A nanobody against the bacterial divalent ion tolerance protein CutA1

Target, CutA1: MVVLTTTDSEDVAAELASGLVAAGLAACVQIGGPVRSLYRWEGEVKDEREWQLWIKTTYERLPEVNRHIEREHPYEVPEVLALPVLAGSEAYLDWVSEQTAR

Starting nanobody: EVQLAESGGGLVEPGGSLRLSCAASGRNIKWIDMGWGRQAPGKQRELVATITYDGNTNYVDSVKGRFTISRDNAKNTVYLQMNSLKPEDTAVYYCNARILINRAGSFNSWGQGTQVTVSS

The site on CutA1 centers on a loop running from His73 through Pro74, Tyr75 and Glu76 to Val77. Helices contribute Val12, Glu15, Arg71 and Glu72, while strands present Tyr39, Trp41, Lys46, Glu48 and Glu50. The surface thus mixes acidic groups with aromatic rings. The starting nanobody lays its first complementarity-determining region (CDR1) against the helices and its third (CDR3) against the strands, and both reach the target loop. Numbering is sequential along each chain and follows no antibody convention.

All structures and all gains or losses in binding described here are computed, and none has been checked by experiment. Each mutant is made from and compared with the template, the best design up to that point.

1. The mutant p.Trp31Leu/p.Ala104Leu alters both binding loops of the starting nanobody. Trp31 in CDR1 rests against target Asp11, Val12, Glu15 and Pro74, while Ala104 in CDR3 touches target Trp41 and hydrogen-bonds to it through the binder backbone. The pair is predicted to be damaging, and the template is kept. No reliable model of the complex emerges. Leucine may cover the helical patch less well than the broad indole ring, but the effects of the two replacements cannot be separated.

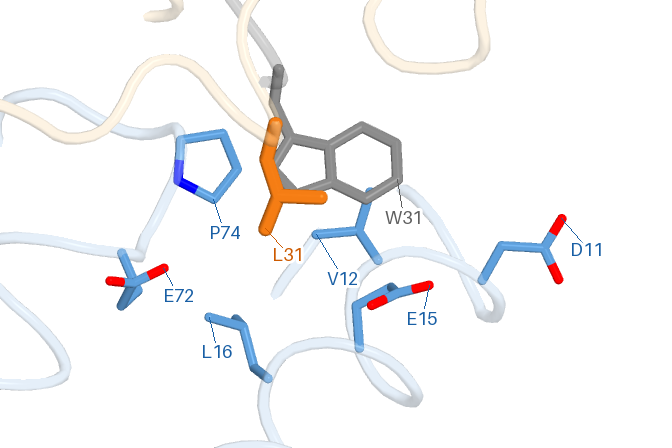
The replacement p.Trp31Leu, with the old side chain in gray, the new one in orange, and target residues including Val12, Glu15 and Pro74 in blue. The close-ups each come from a single predicted structure, whose polar contacts are dashed; the description keeps to bonds found in a majority of the models.

2. In p.Gly26Ala/p.Ala104His, the residues replaced are CDR1 Gly26, which only grazes target Arg71, and the same CDR3 alanine beside target Trp41. Predicted binding is much stronger, and this mutant becomes the template. His104 hydrogen-bonds to target Tyr39 and lies against Tyr39, Trp41 and Lys46, whereas Ala26 remains peripheral. The backbone bond to Trp41 disappears, as does the packing of binder Arg103 against target Tyr39, Glu50 and Tyr75. A polar ring suited to this aromatic patch is a plausible source of the gain, although a contribution from Ala26 cannot be excluded.

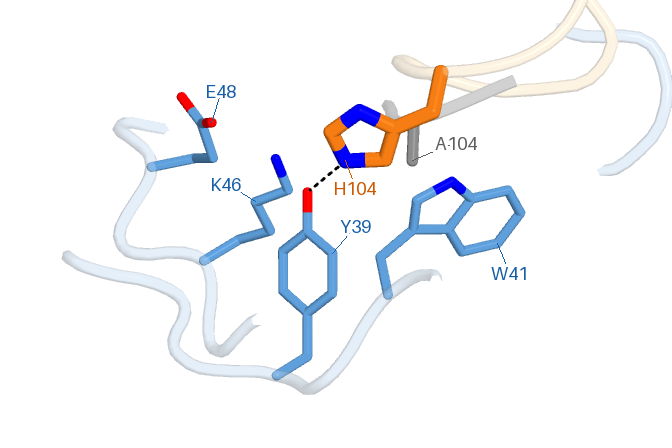
The replacement p.Ala104His beside target Tyr39, Trp41, Lys46 and Glu48.

3. Both replacements in p.Asn28Asp/p.Trp31Phe fall in CDR1. Asn28 shares a backbone hydrogen bond with target Arg71 and also bonds to Glu72, and Trp31 covers target Val12, Glu15 and Pro74. The calculation strongly disfavors the mutant and leaves its placement uncertain. Aspartate would bring a negative charge close to Glu72, and phenylalanine offers less surface than tryptophan, so either could be responsible.

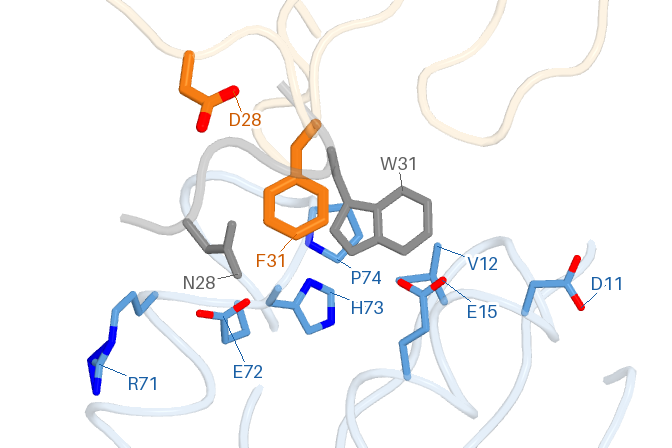
The replacements p.Asn28Asp/p.Trp31Phe among target Val12, Glu15, Arg71, Glu72 and Pro74.

4. The mutant p.Ile101Ala/p.Arg103Glu changes the middle of CDR3. Ile101 pairs its backbone with those of target Glu76 and Val77 and leans on Val77. Arg103 forms a salt bridge with target Glu48 and a hydrogen bond to the backbone of Arg49. Predicted binding is much weaker, and there is no dependable structure to inspect. Reversing the charge next to Glu48 probably turns attraction into repulsion, and alanine may also give up nonpolar contact.

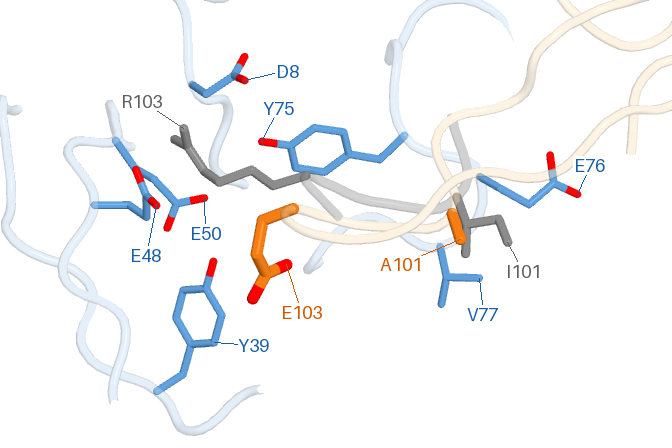
The replacements p.Ile101Ala/p.Arg103Glu with target Glu48, Glu50, Glu76 and Val77.

5. In p.Arg27Pro/p.Ile101Val, a shortening of the isoleucine beside target Val77 accompanies a change in CDR1. There, Arg27 hydrogen-bonds to the target backbone at Glu70, His73 and Pro74, lies along Arg71 and pairs with the charge of Glu76. The combination is predicted to be severely damaging, and its binding geometry is unresolved. Proline cannot supply the hydrogen bonds of arginine and restricts the backbone, which makes it the likelier cause, though valine is not examined alone.

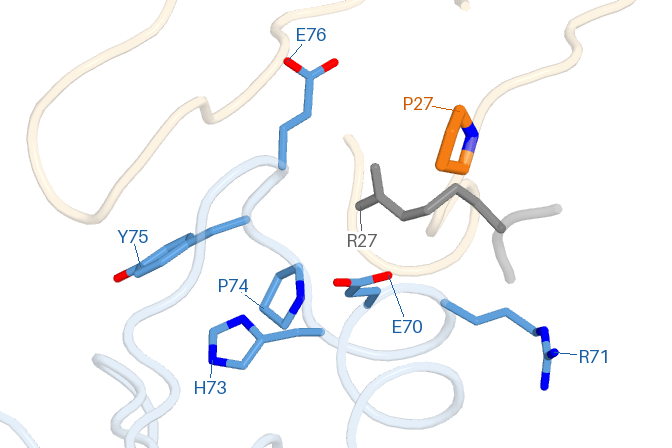
The replacement p.Arg27Pro near target Glu70, Arg71, His73, Pro74 and Glu76.

6. The mutant p.Leu100Tyr/p.Ile101Thr affects the stretch of CDR3 that runs along the target loop. Leu100 contacts target Tyr75, Ile101 contacts Val77, and both pair with the loop's backbone. The replacements are predicted to be tolerated, with no clear gain, so the template stands. Tyr100 keeps the contact with Tyr75 and the backbone bond to Glu76. Thr101 retains the backbone bond to Val77 but loses its packing there and its bond to Glu76. Recognition through the main chain may explain why this stretch accepts some variation in side chains.

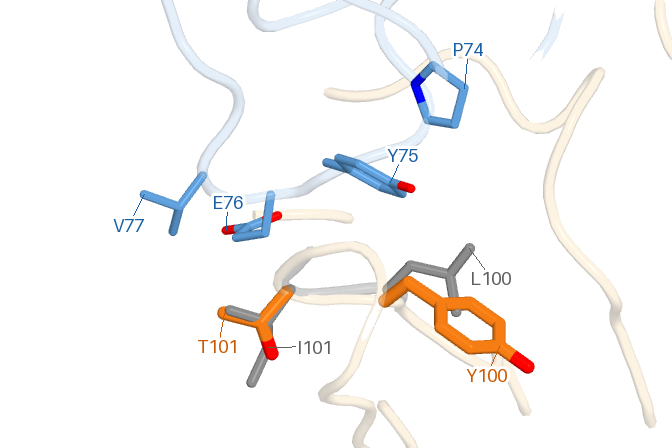
The replacements p.Leu100Tyr/p.Ile101Thr alongside target Pro74, Tyr75, Glu76 and Val77.

7. With p.Asn102Ser/p.Arg103Phe, CDR3 exchanges an asparagine that only brushes target Trp41 and Tyr75, along with the arginine paired with target Glu48. This mutant is heavily disfavored by the calculation and cannot be placed on the target with confidence. Phenylalanine can form neither the salt bridge nor the side-chain bond to the backbone of target Arg49. That is a reasonable explanation, although Asn102 could also matter for loop shape.

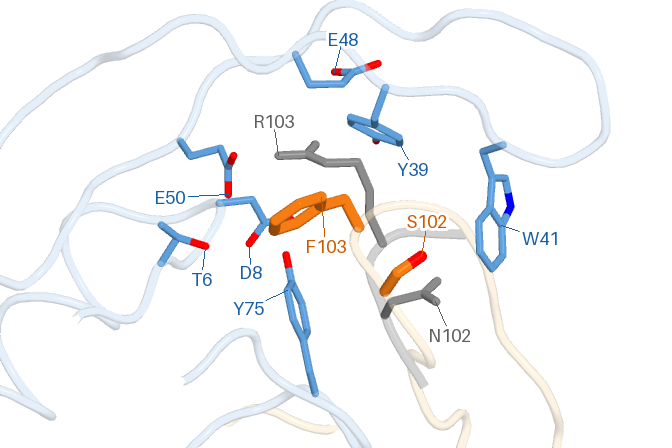
The replacements p.Asn102Ser/p.Arg103Phe with target Tyr39, Trp41, Glu48, Glu50 and Tyr75.

8. The single replacement p.His104Pro acts on the CDR3 residue that meets target Tyr39, Trp41 and Lys46. Predicted binding falls sharply, and here the loss belongs to one position. No trustworthy complex is obtained. Proline lacks both the aromatic ring and the hydrogen-bonding groups of histidine, and it may also distort the loop, so the result need not reflect lost side-chain contacts alone.

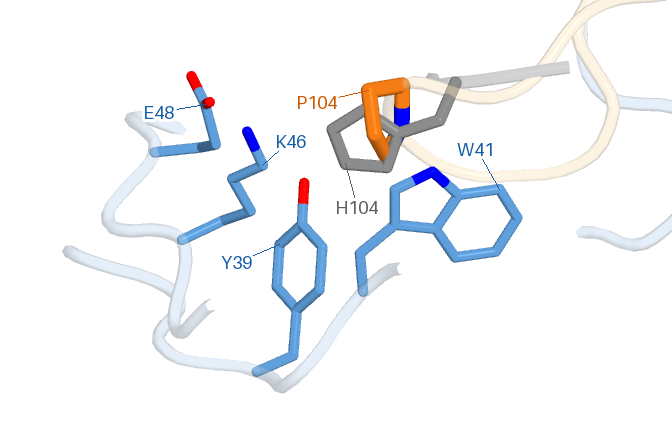
The replacement p.His104Pro facing target Tyr39, Trp41, Lys46 and Glu48.

9. The mutant p.Ile101Tyr/p.Arg103Phe puts aromatic rings in place of the CDR3 residues that engage target Val77 and Glu48, respectively. It is predicted to be highly damaging, and its contacts cannot be assigned. Tyrosine may be too bulky beside Val77. However, large predicted losses now accompany the removal of Arg103 with three different partner replacements, which suggests that this acidic region favors a positive charge.

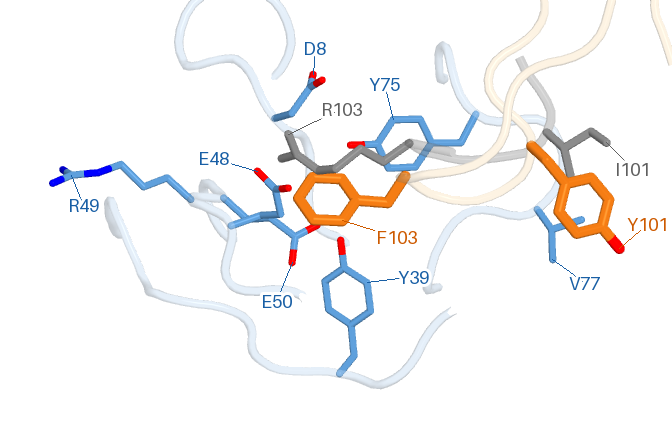
The replacements p.Ile101Tyr/p.Arg103Phe among target Glu48, Arg49, Glu50, Tyr75 and Val77.

10. The replacement p.Phe107Tyr adds a hydroxyl to a CDR3 ring that, in the template, makes only marginal contact with target Glu76. It is predicted to be advantageous and is carried forward. Tyr107 both hydrogen-bonds to Glu76 and packs against it, while binder Arg27 gives up its salt bridge to Glu76 and its bond to the backbone of target Glu70. A hydroxyl donor suits an acidic partner, and the new interaction appears to outweigh those losses.

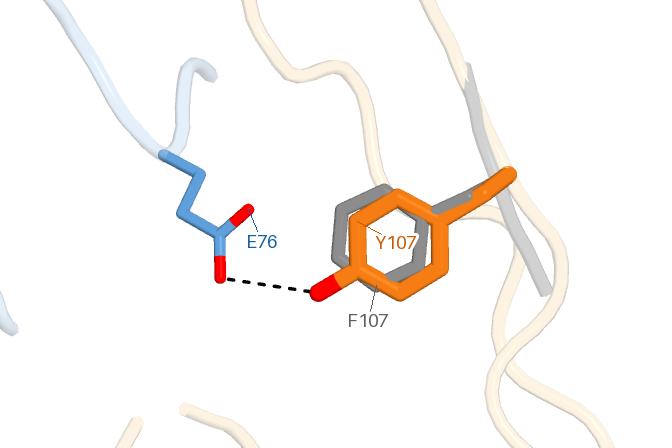
The replacement p.Phe107Tyr next to target Glu76.

11. In p.Asn28Ser/p.His104Ala, two side chains become smaller: Asn28, which hydrogen-bonds to target Glu72, and His104, which sits against target Tyr39, Trp41 and Lys46. Predicted binding is weaker. Ser28 keeps the backbone bond to target Arg71 and touches Arg71 and Glu72, but no longer bonds to the latter. Ala104 reaches only Trp41. Binder Arg27 and Arg103 gain contact with target Glu76 and Tyr39, respectively, apparently too little to offset the missing hydrogen bonds and ring surface.

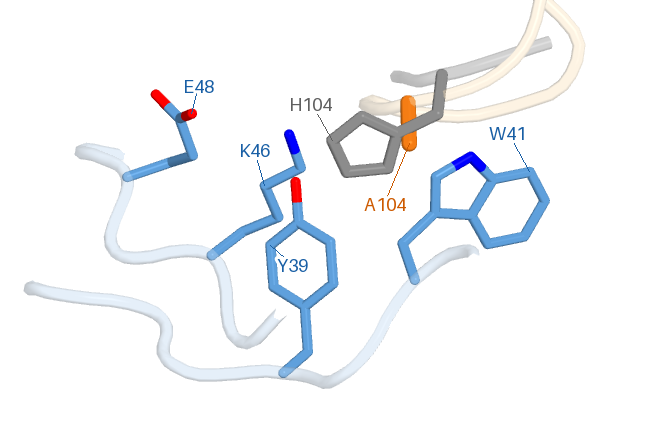
The replacement p.His104Ala with target Tyr39, Trp41, Lys46 and Glu48.

12. The mutant p.Lys30Gly/p.Leu100Ile replaces the CDR1 lysine that forms a salt bridge with target Glu15 and the CDR3 leucine that lies on target Tyr75 and pairs with the Glu76 backbone. The calculation disfavors it by a wide margin and finds no convincing bound arrangement. Glycine removes the charge and may loosen CDR1, while isoleucine branches close to the main chain and could disturb backbone pairing. Their shares in the loss are unknown.

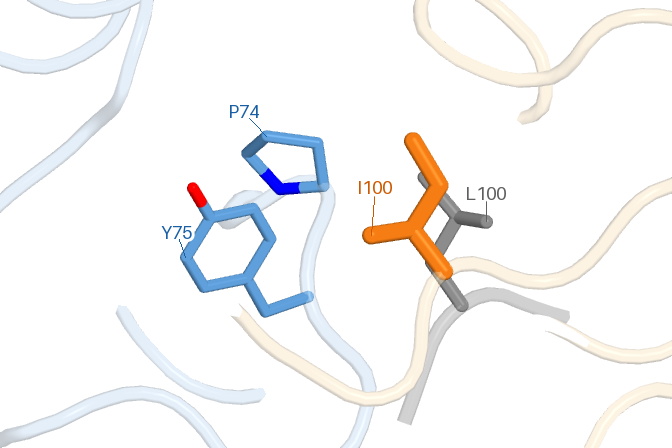
The replacement p.Leu100Ile beside target Pro74 and Tyr75.

13. Two asparagines change in p.Asn28His/p.Asn102Leu. Asn28 in CDR1 bonds to target Arg71 and Glu72, whereas Asn102 in CDR3 merely skirts target Trp41, Tyr75 and Val77. Predicted binding is far weaker. Yet His28 preserves the hydrogen bonding and extends it at Arg71, Leu102 settles against Trp41 and Val77, and binder Arg103 gains contact with target Tyr39. These contacts do not explain the result, a reminder that a fuller interface need not be a more favorable one.

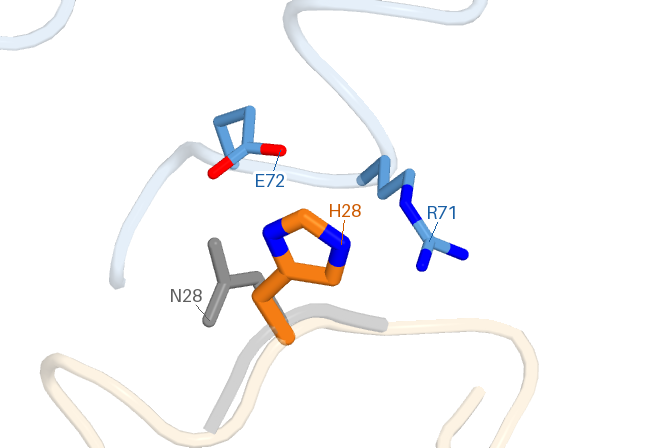
The replacement p.Asn28His near target Arg71 and Glu72.

14. The mutant p.Ala26Gly/p.Tyr107Phe restores two starting residues. Ala26 lies at the fringe of the site by target Arg71, and Tyr107 hydrogen-bonds to target Glu76. The reversion is predicted to be damaging. Gly26 stays peripheral, and Phe107 scarcely reaches Glu76. Binder Arg27 recovers its salt bridge to that glutamate, and binder Asn102 now rests on target Trp41. The result agrees with the value of the hydroxyl inferred from mutant 10, although position 26 may contribute.

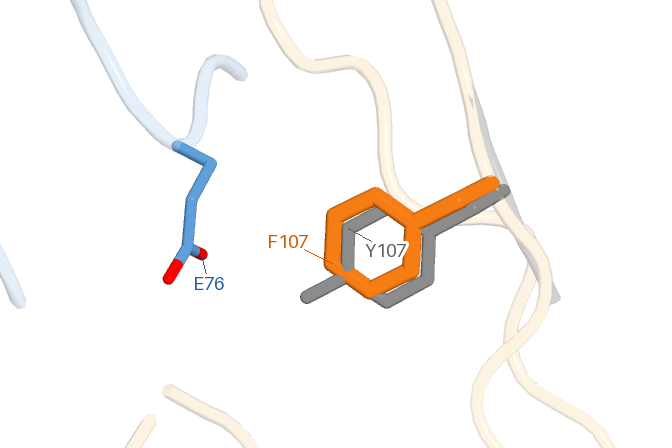
The replacement p.Tyr107Phe next to target Glu76.

15. In p.Tyr53Glu/p.Gly105Glu, glutamates replace Tyr53 in CDR2 and Gly105 in CDR3, neither of which has a persistent contact with the target. The pair is favored by the calculation and enters the template. Glu105 lies against target Trp41, presumably using its methylene groups to meet the ring, while Glu53 still has no regular partner. The added packing may account for the gain, but an indirect effect of Glu53 remains possible.

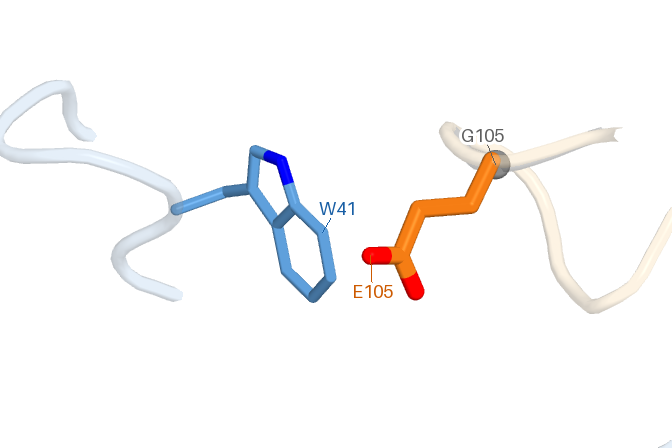
The replacement p.Gly105Glu beside target Trp41.

16. The replacement p.His104Tyr enlarges the CDR3 ring that hydrogen-bonds to target Tyr39 and also contacts Trp41 and Lys46. Predicted binding is essentially unchanged, and the template retains histidine. Tyr104 reproduces those interactions and also hydrogen-bonds to target Glu48. Either polar ring seems to suit the patch, and the extra bond may only repay the cost of stripping water from its partners.

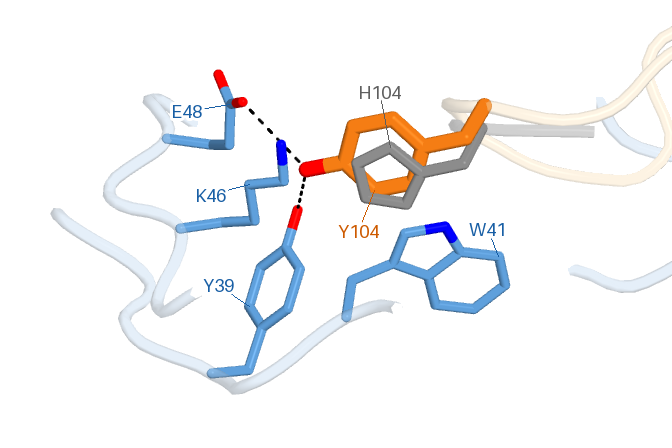
The replacement p.His104Tyr among target Tyr39, Trp41, Lys46 and Glu48.

The best design overall is mutant 15, which carries p.Gly26Ala/p.Tyr53Glu/p.Ala104His/p.Gly105Glu/p.Phe107Tyr. Its predicted binding is much stronger than that of the starting nanobody, and its interface is modelled with confidence.

Final nanobody: EVQLAESGGGLVEPGGSLRLSCAASARNIKWIDMGWGRQAPGKQRELVATITEDGNTNYVDSVKGRFTISRDNAKNTVYLQMNSLKPEDTAVYYCNARILINRHESYNSWGQGTQVTVSS

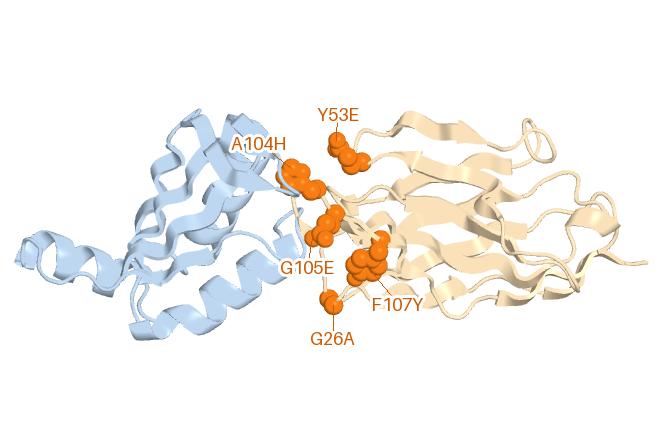
The whole final complex, with CutA1 in pale blue, the nanobody in pale orange and the side chains that differ from the start as orange spheres.

Against this site, the predictions favor a CDR3 that pairs its backbone with target Glu76 and Val77 through binder positions 100 and 101. Binder Ile99, Leu100 and Ile101 supply the packing along this loop, and tyrosine at 100 with threonine at 101 is tolerated. Nearby, the preferred residues are arginine at 103 for target Glu48, a polar aromatic ring such as histidine or tyrosine at 104 for target Tyr39, Trp41 and Lys46, and tyrosine at 107 to hydrogen-bond to target Glu76. Glutamate at 105 adds contact with target Trp41, though its predicted benefit is seen only together with binder Glu53.

In CDR1, the predictions favor keeping Arg27 for the target backbone at His73 and Pro74, the neutral amide of Asn28 for target Glu72, the positive charge of Lys30 for target Glu15, and the large ring of Trp31 over target Val12 and Pro74. They argue against proline at 104 and, on the less direct evidence of paired replacements, against proline at 27, smaller side chains at 31, substitutes for Asn28, and loss of the positive charge at 30 or 103.